This site on the NADPH-dependent FMN reductase from Pseudomonas posed a double chemical problem: a β-strand edge offered backbone hydrogen bonds, while the largely nonpolar helices and loops beside it needed covering. All structures here were computer models of the target with a 65-residue minibinder, and all outcomes were predictions rather than measurements.

Target: AMPFHSGVTTTSASAWSQYSASLLQADALVVVTPEWNGMACPAIKNFFVYAGHTELGHKPALLVGVSAGVGGAYPLAELRVSSYKNCRICYLPEQLIVRQVEGVFNAHAEPTPEERHLRARADWTLEVLAEYAGAMKHLRSCIDIRDLPFANGM

Starting binder: MNVIIIFSTFRHKKLLKYLVKILKKDPENEVILIKPNFGGEDNYDEEETEEMKKEIMDEALEELQ

Modelled complex:
Amino acid sequence: AMPFHSGVTTTSASAWSQYSASLLQADALVVVTPEWNGMACPAIKNFFVYAGHTELGHKPALLVGVSAGVGGAYPLAELRVSSYKNCRICYLPEQLIVRQVEGVFNAHAEPTPEERHLRARADWTLEVLAEYAGAMKHLRSCIDIRDLPFANGM
Amino acid sequence: MNVIIIFSTFRHKKLLKYLVKILKKDPENEVILIKPNFGGEDNYDEEETEEMKKEIMDEALEELQ
């Protein structure tokens, strides 16, 4: 587990190292977060405090917002304006917002038209993500994330 | 042949399973699920979290065939 970033301990550094190793291998990400009081949840914000350009730089990401009700959009907007600066994550123009989440993706229920639409959008956006993964892999072969002239963003 | 990470701070097995299933339709994709447990959202320990992740991956693959 990764503790809240409130100070550095040996345990938190070790936990991050395991996640970092996985992220280094990634060609793309799917970032899933609930909406909490109209905000991105603390856990996803904490992740972006830990993550840097070595893990996420020039990698595409699909944002997925989740709501028990009719929200879900606000955390995605928040992340798009604030989480990219130093880690250099590249959010897709596509995103997925899963509303009334307890009522969807149930294996034993016939999906409603609204859920069929959500599934169709999910299928398509994940297909788009895979295409971005290939394109951005090429970009990373041209721009070496480990040799940037300006590591921190503006 | 892509390595795709699903990083989720949301503990919802059905949604995560659906995402894994769609990505694994291409057998060349490697999908890694990361579900951190911090920020007081829940109190699952590491073993329970790893078991949940394994269940998600296994069930997604079974639904594919």
């Amino acid at each position: 587990a990764m503790p809240f970033h409130s100070g550095v301990t040996t345990t938190s550094a070790s936990a991050w190292s395991q996640y970092s190793a996985s992220l280094l291998q990634a060609d793309a990400l799917v970032v899933v977060t609930p909406e909490w009081n109209g905000m991105a949840c603390p856990a996803i914000k904490n992740f972006f405090v830990y993550a840097g350009h070595t893990e996420l730089g020039h990698k595409p990401a699909l944002l997925v917002g989740v709501s028990a009700g009719v929200g879900g959009a606000y955390p995605l907007a928040e992340l798009r304006v604030s989480s990219y600066k130093n880690c250099r994550i590249c959010y897709l123009p596509e995103q997925l917002i899963v509303r009334q989440v307890e009522g969807v993706f149930n294996a034993h229920a016939e999906p409603t038209p609204e859920e069929r639409h959500l599934r169709a959008r999910a299928d398509w956006t994940l297909e788009v993500l895979a295409e971005y993964a290939g394109a951005m892999k090429h970009l990373r072969s041209c721009i070496d994330i480990r040799d940037l002239p300006f590591a921190n963003g503006m | 042949m892509n390595v795709i990470i699903i990083f989720s701070t949301f503990r919802h097995k059905k949604l995560l399973k659906y995402l894994v299933k769609i990505l694994k339709k291409d057998p060349e994709n490697e999908v890694i699920l990361i579900k951190p447990n911090f920020g007081g959202e829940d109190n699952y320990d590491e073993e329970e979290t790893e078991e949940m992740k394994k269940e998600i991956m296994d069930e997604a693959l079974e639904e594919l065939q």

Initially, the binder's first strand paired with target residues Asp27 to Val32, and its first helix lay against target Phe105, Asp123 and Leu126. Each mutant was compared with the parent sequence, meaning the best design up to that point.

## Mutant 1: Phe10→His

Binder Phe10, in a loop, rested against target Pro34, Val66 and Val101. Histidine was predicted to be neutral, and the parent sequence stayed. The new ring met the same residues, suggesting that a more polar ring could cover this patch too.

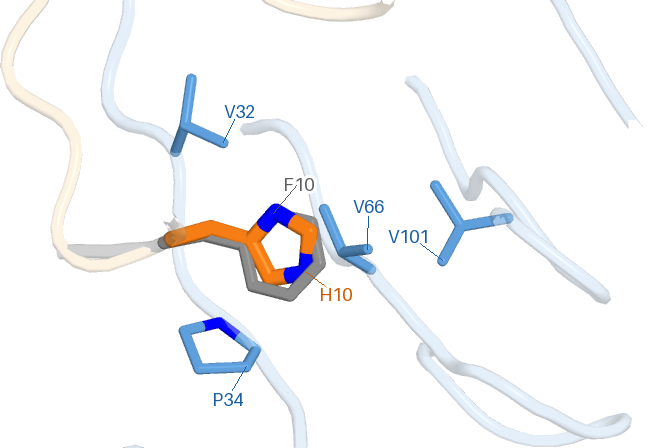
Phe10→His, with the old side chain gray, the new one orange, and target Val32, Pro34, Val66 and Val101 blue. These views use one predicted model apiece and draw its polar contacts as dashes; only those that persist from model to model count as bonds in the text.

## Mutant 2: Asn2→Leu + Ile5→Ser

In the binder's first strand, Asn2 only grazed the target around Asp27 and Ala130, while Ile5 sat against target Ser22, Leu23 and Ala26. Predicted affinity held level, and neither change was kept. Leu2 engaged target Asp27, Ala130 and Ala133, whereas Ser5 lost its side-chain packing but kept its backbone hydrogen bonds. A gain may have offset a loss.

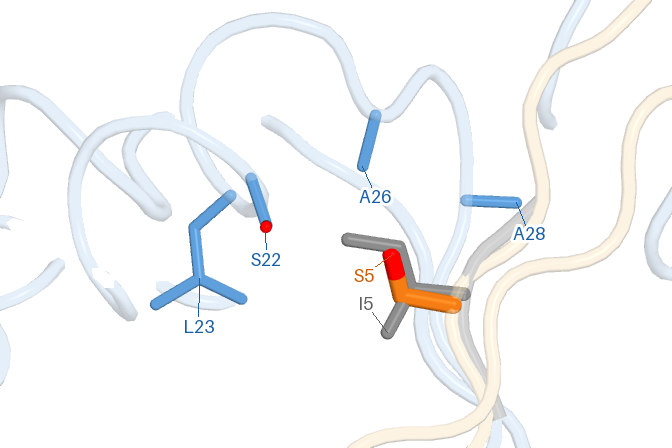
Ile5→Ser beside target Ser22, Leu23, Ala26 and Ala28.

## Mutant 3: Asn37→Val

Binder loop residue Asn37 had only marginal contact with target Ala1 and Met2. With valine the modelled interaction got stronger, and this became the parent sequence.

Val37 merely brushed target Tyr19, but the pose shifted. The binder's first strand slipped by one residue, so Ile4 now paired with target Ala28 and Val30, and Ile6 with target Val30 and Val32. Binder Met1 settled against target Asp27 and Ala130. The benefit probably came from this rearrangement more than from valine's own contact.

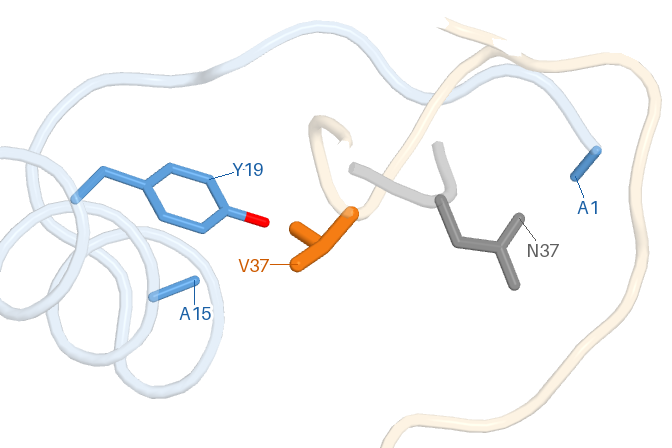
Asn37→Val with target Ala1, Ala15 and Tyr19.

## Mutant 4: Glu41→Val

Binder Glu41 leaned from its loop onto target Trp36. Valine was computed to be neutral and was not adopted. It found no lasting target partner, so the tryptophan contact apparently contributed little in this parent sequence.

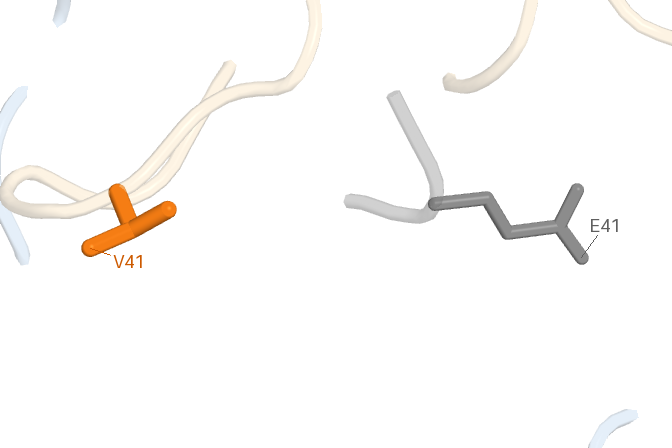
Glu41→Val, with the old binder superimposed on the new pose.

## Mutant 5: Ile6→Val + Phe38→Gly

Binder Ile6 contacted target Leu29, Val31 and Phe47, and loop residue Phe38 lay against target His5 and Asn46. Predicted affinity rose, and both changes entered the parent sequence.

Val6 kept the strand pairing and the Phe47 contact, while Gly38 hardly reached the target. The backbone of binder Val37 gained a hydrogen bond to target Asn46, and binder Ile4 and Glu41 reached target Leu29 and Cys41, respectively. Glycine may have let the loop settle, but this mutant could not separate the two changes.

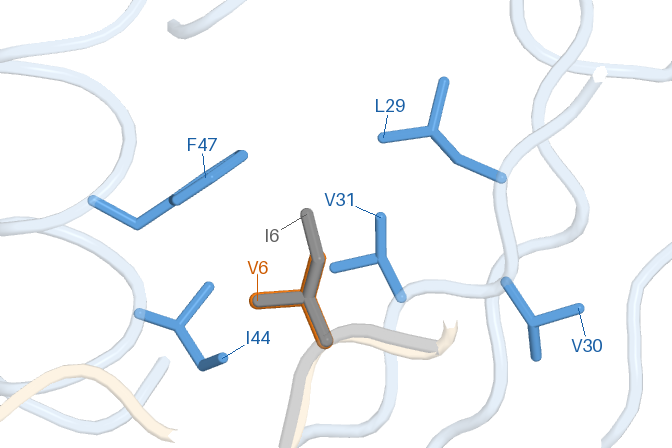
Ile6→Val among target Leu29, Val30, Val31, Ile44 and Phe47.

## Mutant 6: Met1→Gln + Ile4→Gln

Binder Met1 touched target Asp27 and Ala130, while Ile4 nestled among target Ser22, Leu23, Ala26 and Leu29. The modelled interaction was about as strong as before, so the parent sequence stood. Gln1 hydrogen-bonded to the Ala130 backbone and Gln4 to Ser22, but packing against Asp27 and Leu29 went. The new bonds perhaps only repaid the cost of taking the amides out of water.

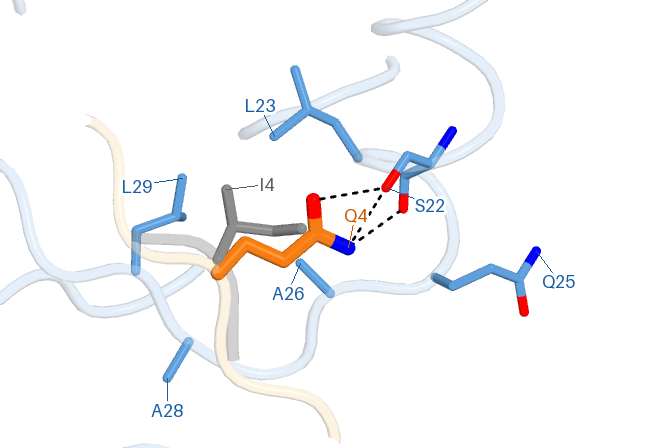
Ile4→Gln near target Ser22, Leu23, Ala26 and Leu29.

## Mutant 7: Lys14→Asn

On the binder's first helix, Lys14 lay along target Phe105 and Asn106, hydrogen-bonding to the latter. The change left predicted affinity similar and was dropped. The shorter Asn14 retained only Phe105, implying that the hydrogen bond was dispensable.

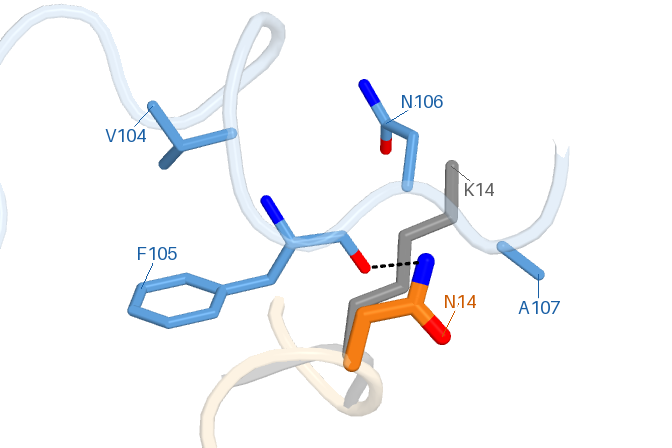
Lys14→Asn facing target Val104, Phe105, Asn106 and Ala107.

## Mutant 8: Ile22→Val

Farther along that helix, Ile22 met target Asp123 and Leu126. Valine was predicted to be neutral and was not carried forward. It reached both residues, so the extra methyl group seemed unnecessary.

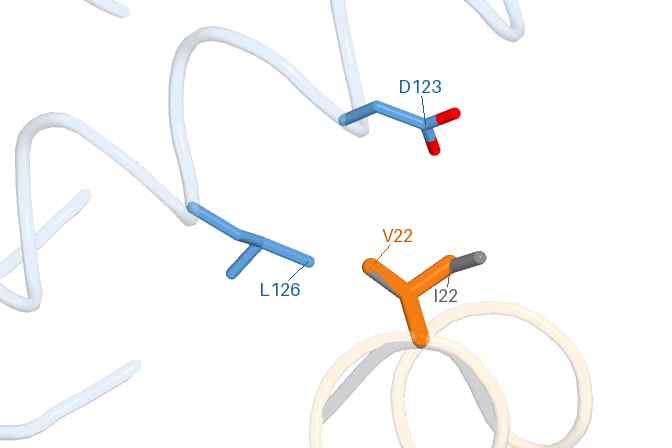
Ile22→Val against target Asp123 and Leu126.

## Mutant 9: Val6→Phe

Binder Val6 paired with the backbone of target Val30 and Val32 and touched target Phe47. Phenylalanine was computed to be unfavorable, and valine stayed. The ring added contacts with target Leu23, Leu29 and Val31, but binder Ile4, Ser8 and Ile34 lost theirs with target Leu29, Ile44 and Leu23, respectively. Its bulk probably crowded out its neighbors.

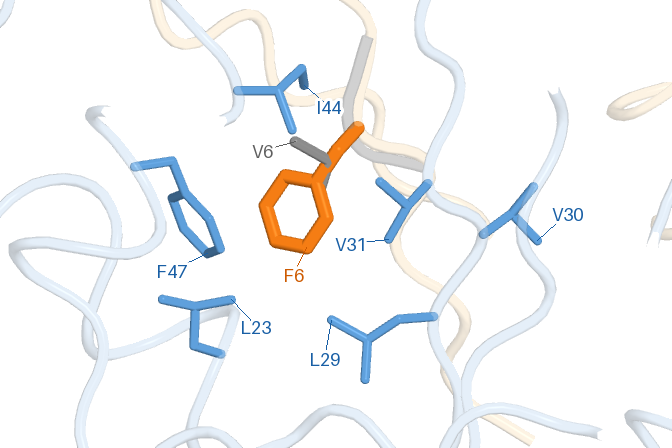
Val6→Phe among target Leu23, Leu29, Val31, Ile44 and Phe47.

## Mutant 10: Leu15→Tyr

Leu15, on the binder's first helix, contacted target Val98 and Phe105. Predicted affinity hardly moved, and leucine was retained. Tyrosine additionally reached target Val32, Val66 and Val101, while binder His12 traded target Val66 for Glu102. There seemed to be room for a ring, though filling it may mostly have redistributed contacts.

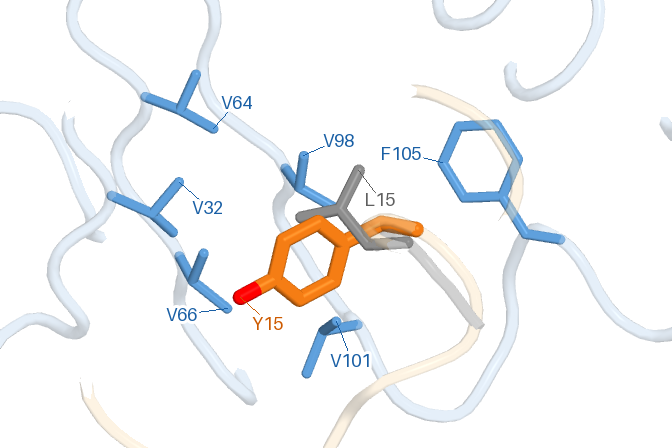
Leu15→Tyr with target Val32, Val66, Val98, Val101 and Phe105.

## Mutant 11: Ile34→Met

From the binder's second strand, Ile34 covered target Tyr19 and Leu23. Methionine made no clear difference to the modelled interaction and was set aside. It had the same partners, consistent with either nonpolar chain suiting this helix face.

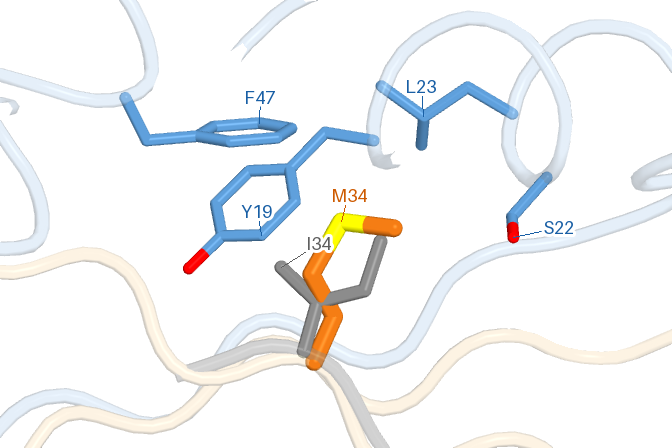
Ile34→Met beside target Tyr19, Ser22, Leu23 and Phe47.

## Mutant 12: Phe7→Gln

Just past the binder's first strand, Phe7 only skimmed target Val32 and Ile44. Predicted affinity fell with glutamine, which was discarded. Gln7 made firmer contact with Val32, while binder Ile4 lost target Leu29. That loss also occurred in the neutral mutant 11, so the contacts did not readily explain the result.

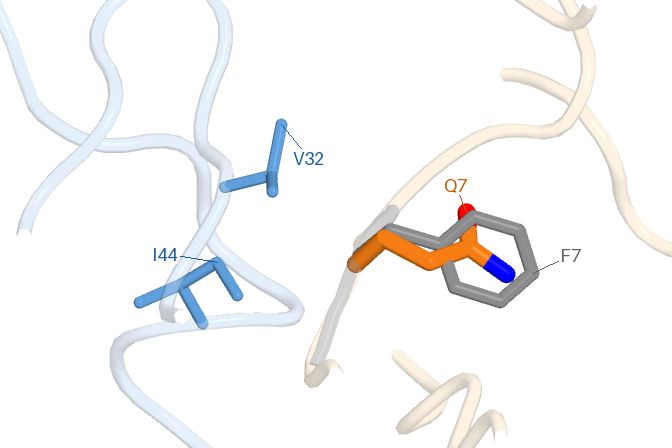
Phe7→Gln near target Val32 and Ile44.

## Mutant 13: Val6→Ile + Tyr18→Glu

Binder Val6 touched target Phe47, while helix residue Tyr18 lay against target Phe105 and Arg119 and hydrogen-bonded to Asp123. Together the changes were predicted to be neutral, and neither was kept. Ile6 regained target Leu29 and Val31. Glu18 kept Phe105 and formed a salt bridge with Arg119, which plausibly made up for the lost hydrogen bond.

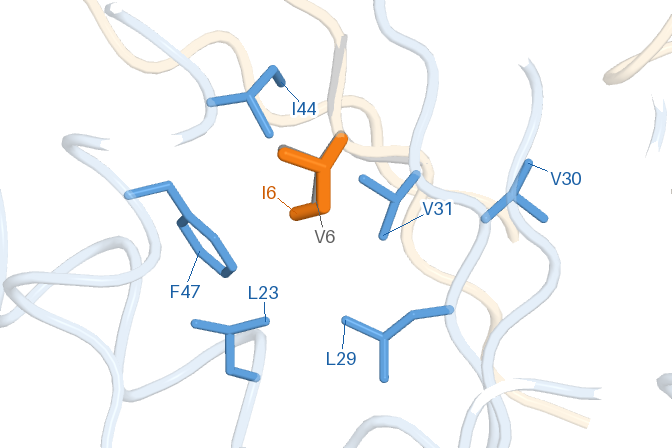
Val6→Ile among target Leu23, Leu29, Val31, Ile44 and Phe47.

## Mutant 14: Phe7→Val

Binder Phe7 still sat at the fringe of target Val32 and Ile44. The modelled interaction got weaker with valine, so phenylalanine remained. Val7 pressed against Val32, but binder Ile4 lost target Leu29 and binder Glu41 lost target Ala43. Since polar and nonpolar replacements both fared worse, the large ring may have supported the binder's own shape.

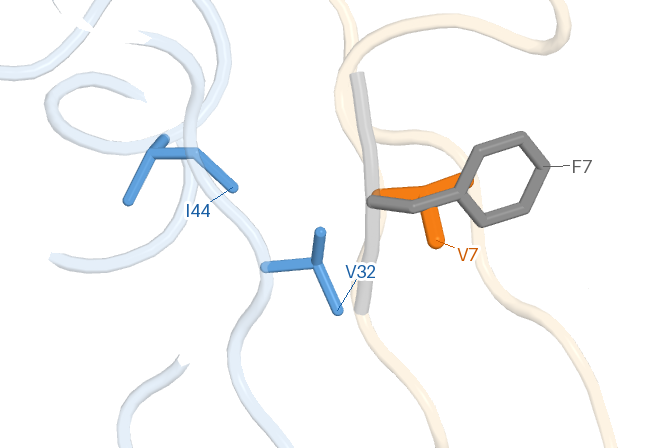
Phe7→Val next to target Val32 and Ile44.

## Mutant 15: Leu19→Met

Leu19, on the binder's first helix, made glancing contact with target Val30, Val32 and Leu126. Methionine was computed to be neutral, leaving the parent sequence unchanged. It fitted more closely against Val30 and Leu126, perhaps at the price of ordering a more flexible chain.

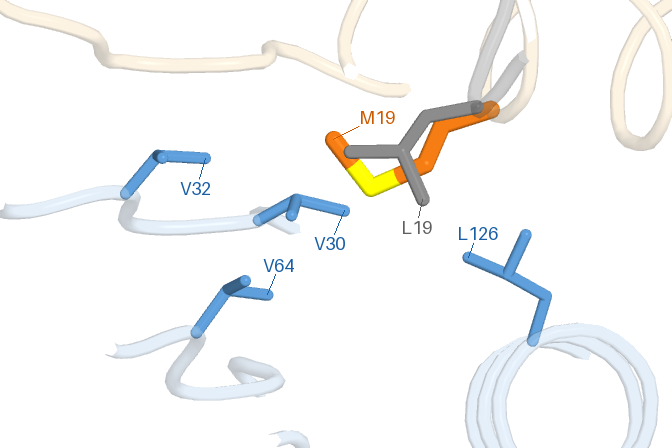
Leu19→Met with target Val30, Val32, Val64 and Leu126.

## Mutant 16: Lys14→Phe + Lys53→Gln

Binder Lys14 contacted target Phe105 and Asn106, and Lys53, on the second helix, just reached target Tyr19. The pair was predicted to be deleterious and was rejected. Phe14 kept both partners without the Asn106 hydrogen bond, and Gln53 had no stable target contact. Binder Glu41 also lost target Cys41 and its hydrogen bond to Ala43. Mutant 7 had tolerated losing the Asn106 bond, so that alone was an unlikely cause, and neither change could be singled out.

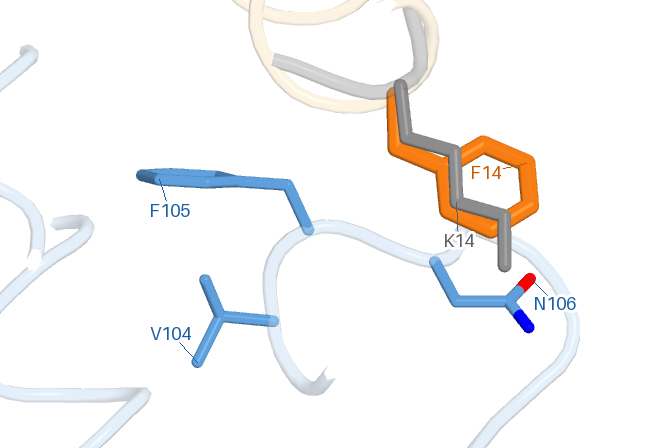
Lys14→Phe facing target Val104, Phe105 and Asn106.

## Mutant 17: Tyr18→Glu

Binder Tyr18, which engaged target Phe105, Arg119 and Asp123, was here replaced alone. Predicted affinity stayed about the same, and tyrosine was kept. Glu18 again exchanged the Asp123 hydrogen bond for an Arg119 salt bridge, apparently an even trade. Read with mutant 13, this suggested that valine and isoleucine were interchangeable at binder position 6, pointing indirectly to Phe38→Gly in mutant 5.

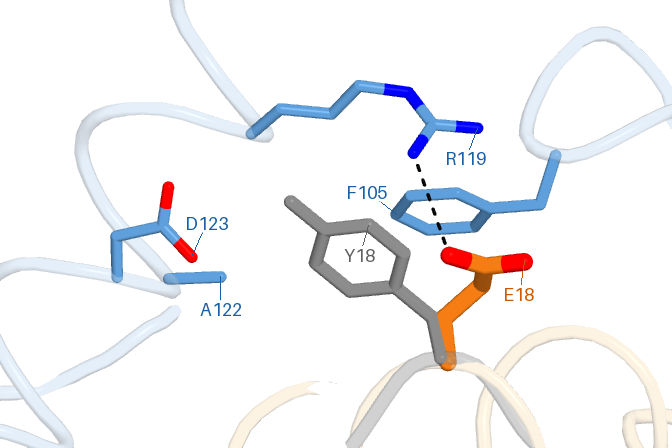
Tyr18→Glu beside target Phe105, Arg119, Ala122 and Asp123.

## The resulting design

The best design was mutant 5, carrying Ile6→Val + Asn37→Val + Phe38→Gly, and its modelled interaction was far stronger than that of the starting binder.

Final binder: MNVIIVFSTFRHKKLLKYLVKILKKDPENEVILIKPVGGGEDNYDEEETEEMKKEIMDEALEELQ

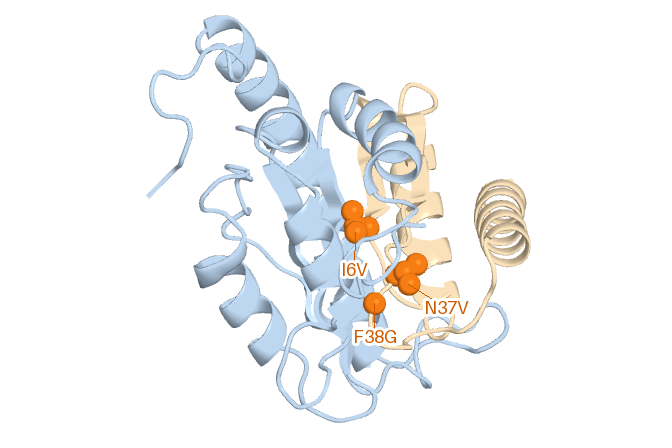
The whole final complex, with the target pale blue, the binder pale orange and the changed side chains as orange spheres.

The predictions favored a binder that extended the target's sheet, with the backbone of binder positions 2, 4 and 6 pairing along target Asp27 to Val32. Position 6 suited valine or isoleucine against target Phe47, while position 4 accepted isoleucine or, in a paired change, glutamine. On one flank, binder Leu15, Tyr18, Ile22 and Leu23 covered the target from Val98 and Phe105 to Leu126. Largely nonpolar side chains served there, although position 18 also took glutamate beside target Arg119. On the other flank, binder position 34 suited isoleucine or methionine against target Tyr19 and Leu23, and the favored loop carried Val37 and Gly38 near target Asn46.

The predictions argued against a bulky ring at binder position 6, against replacing binder Phe7 with smaller side chains, and against Lys14→Phe + Lys53→Gln. They favored a well-seated strand and loop over simply adding contacts.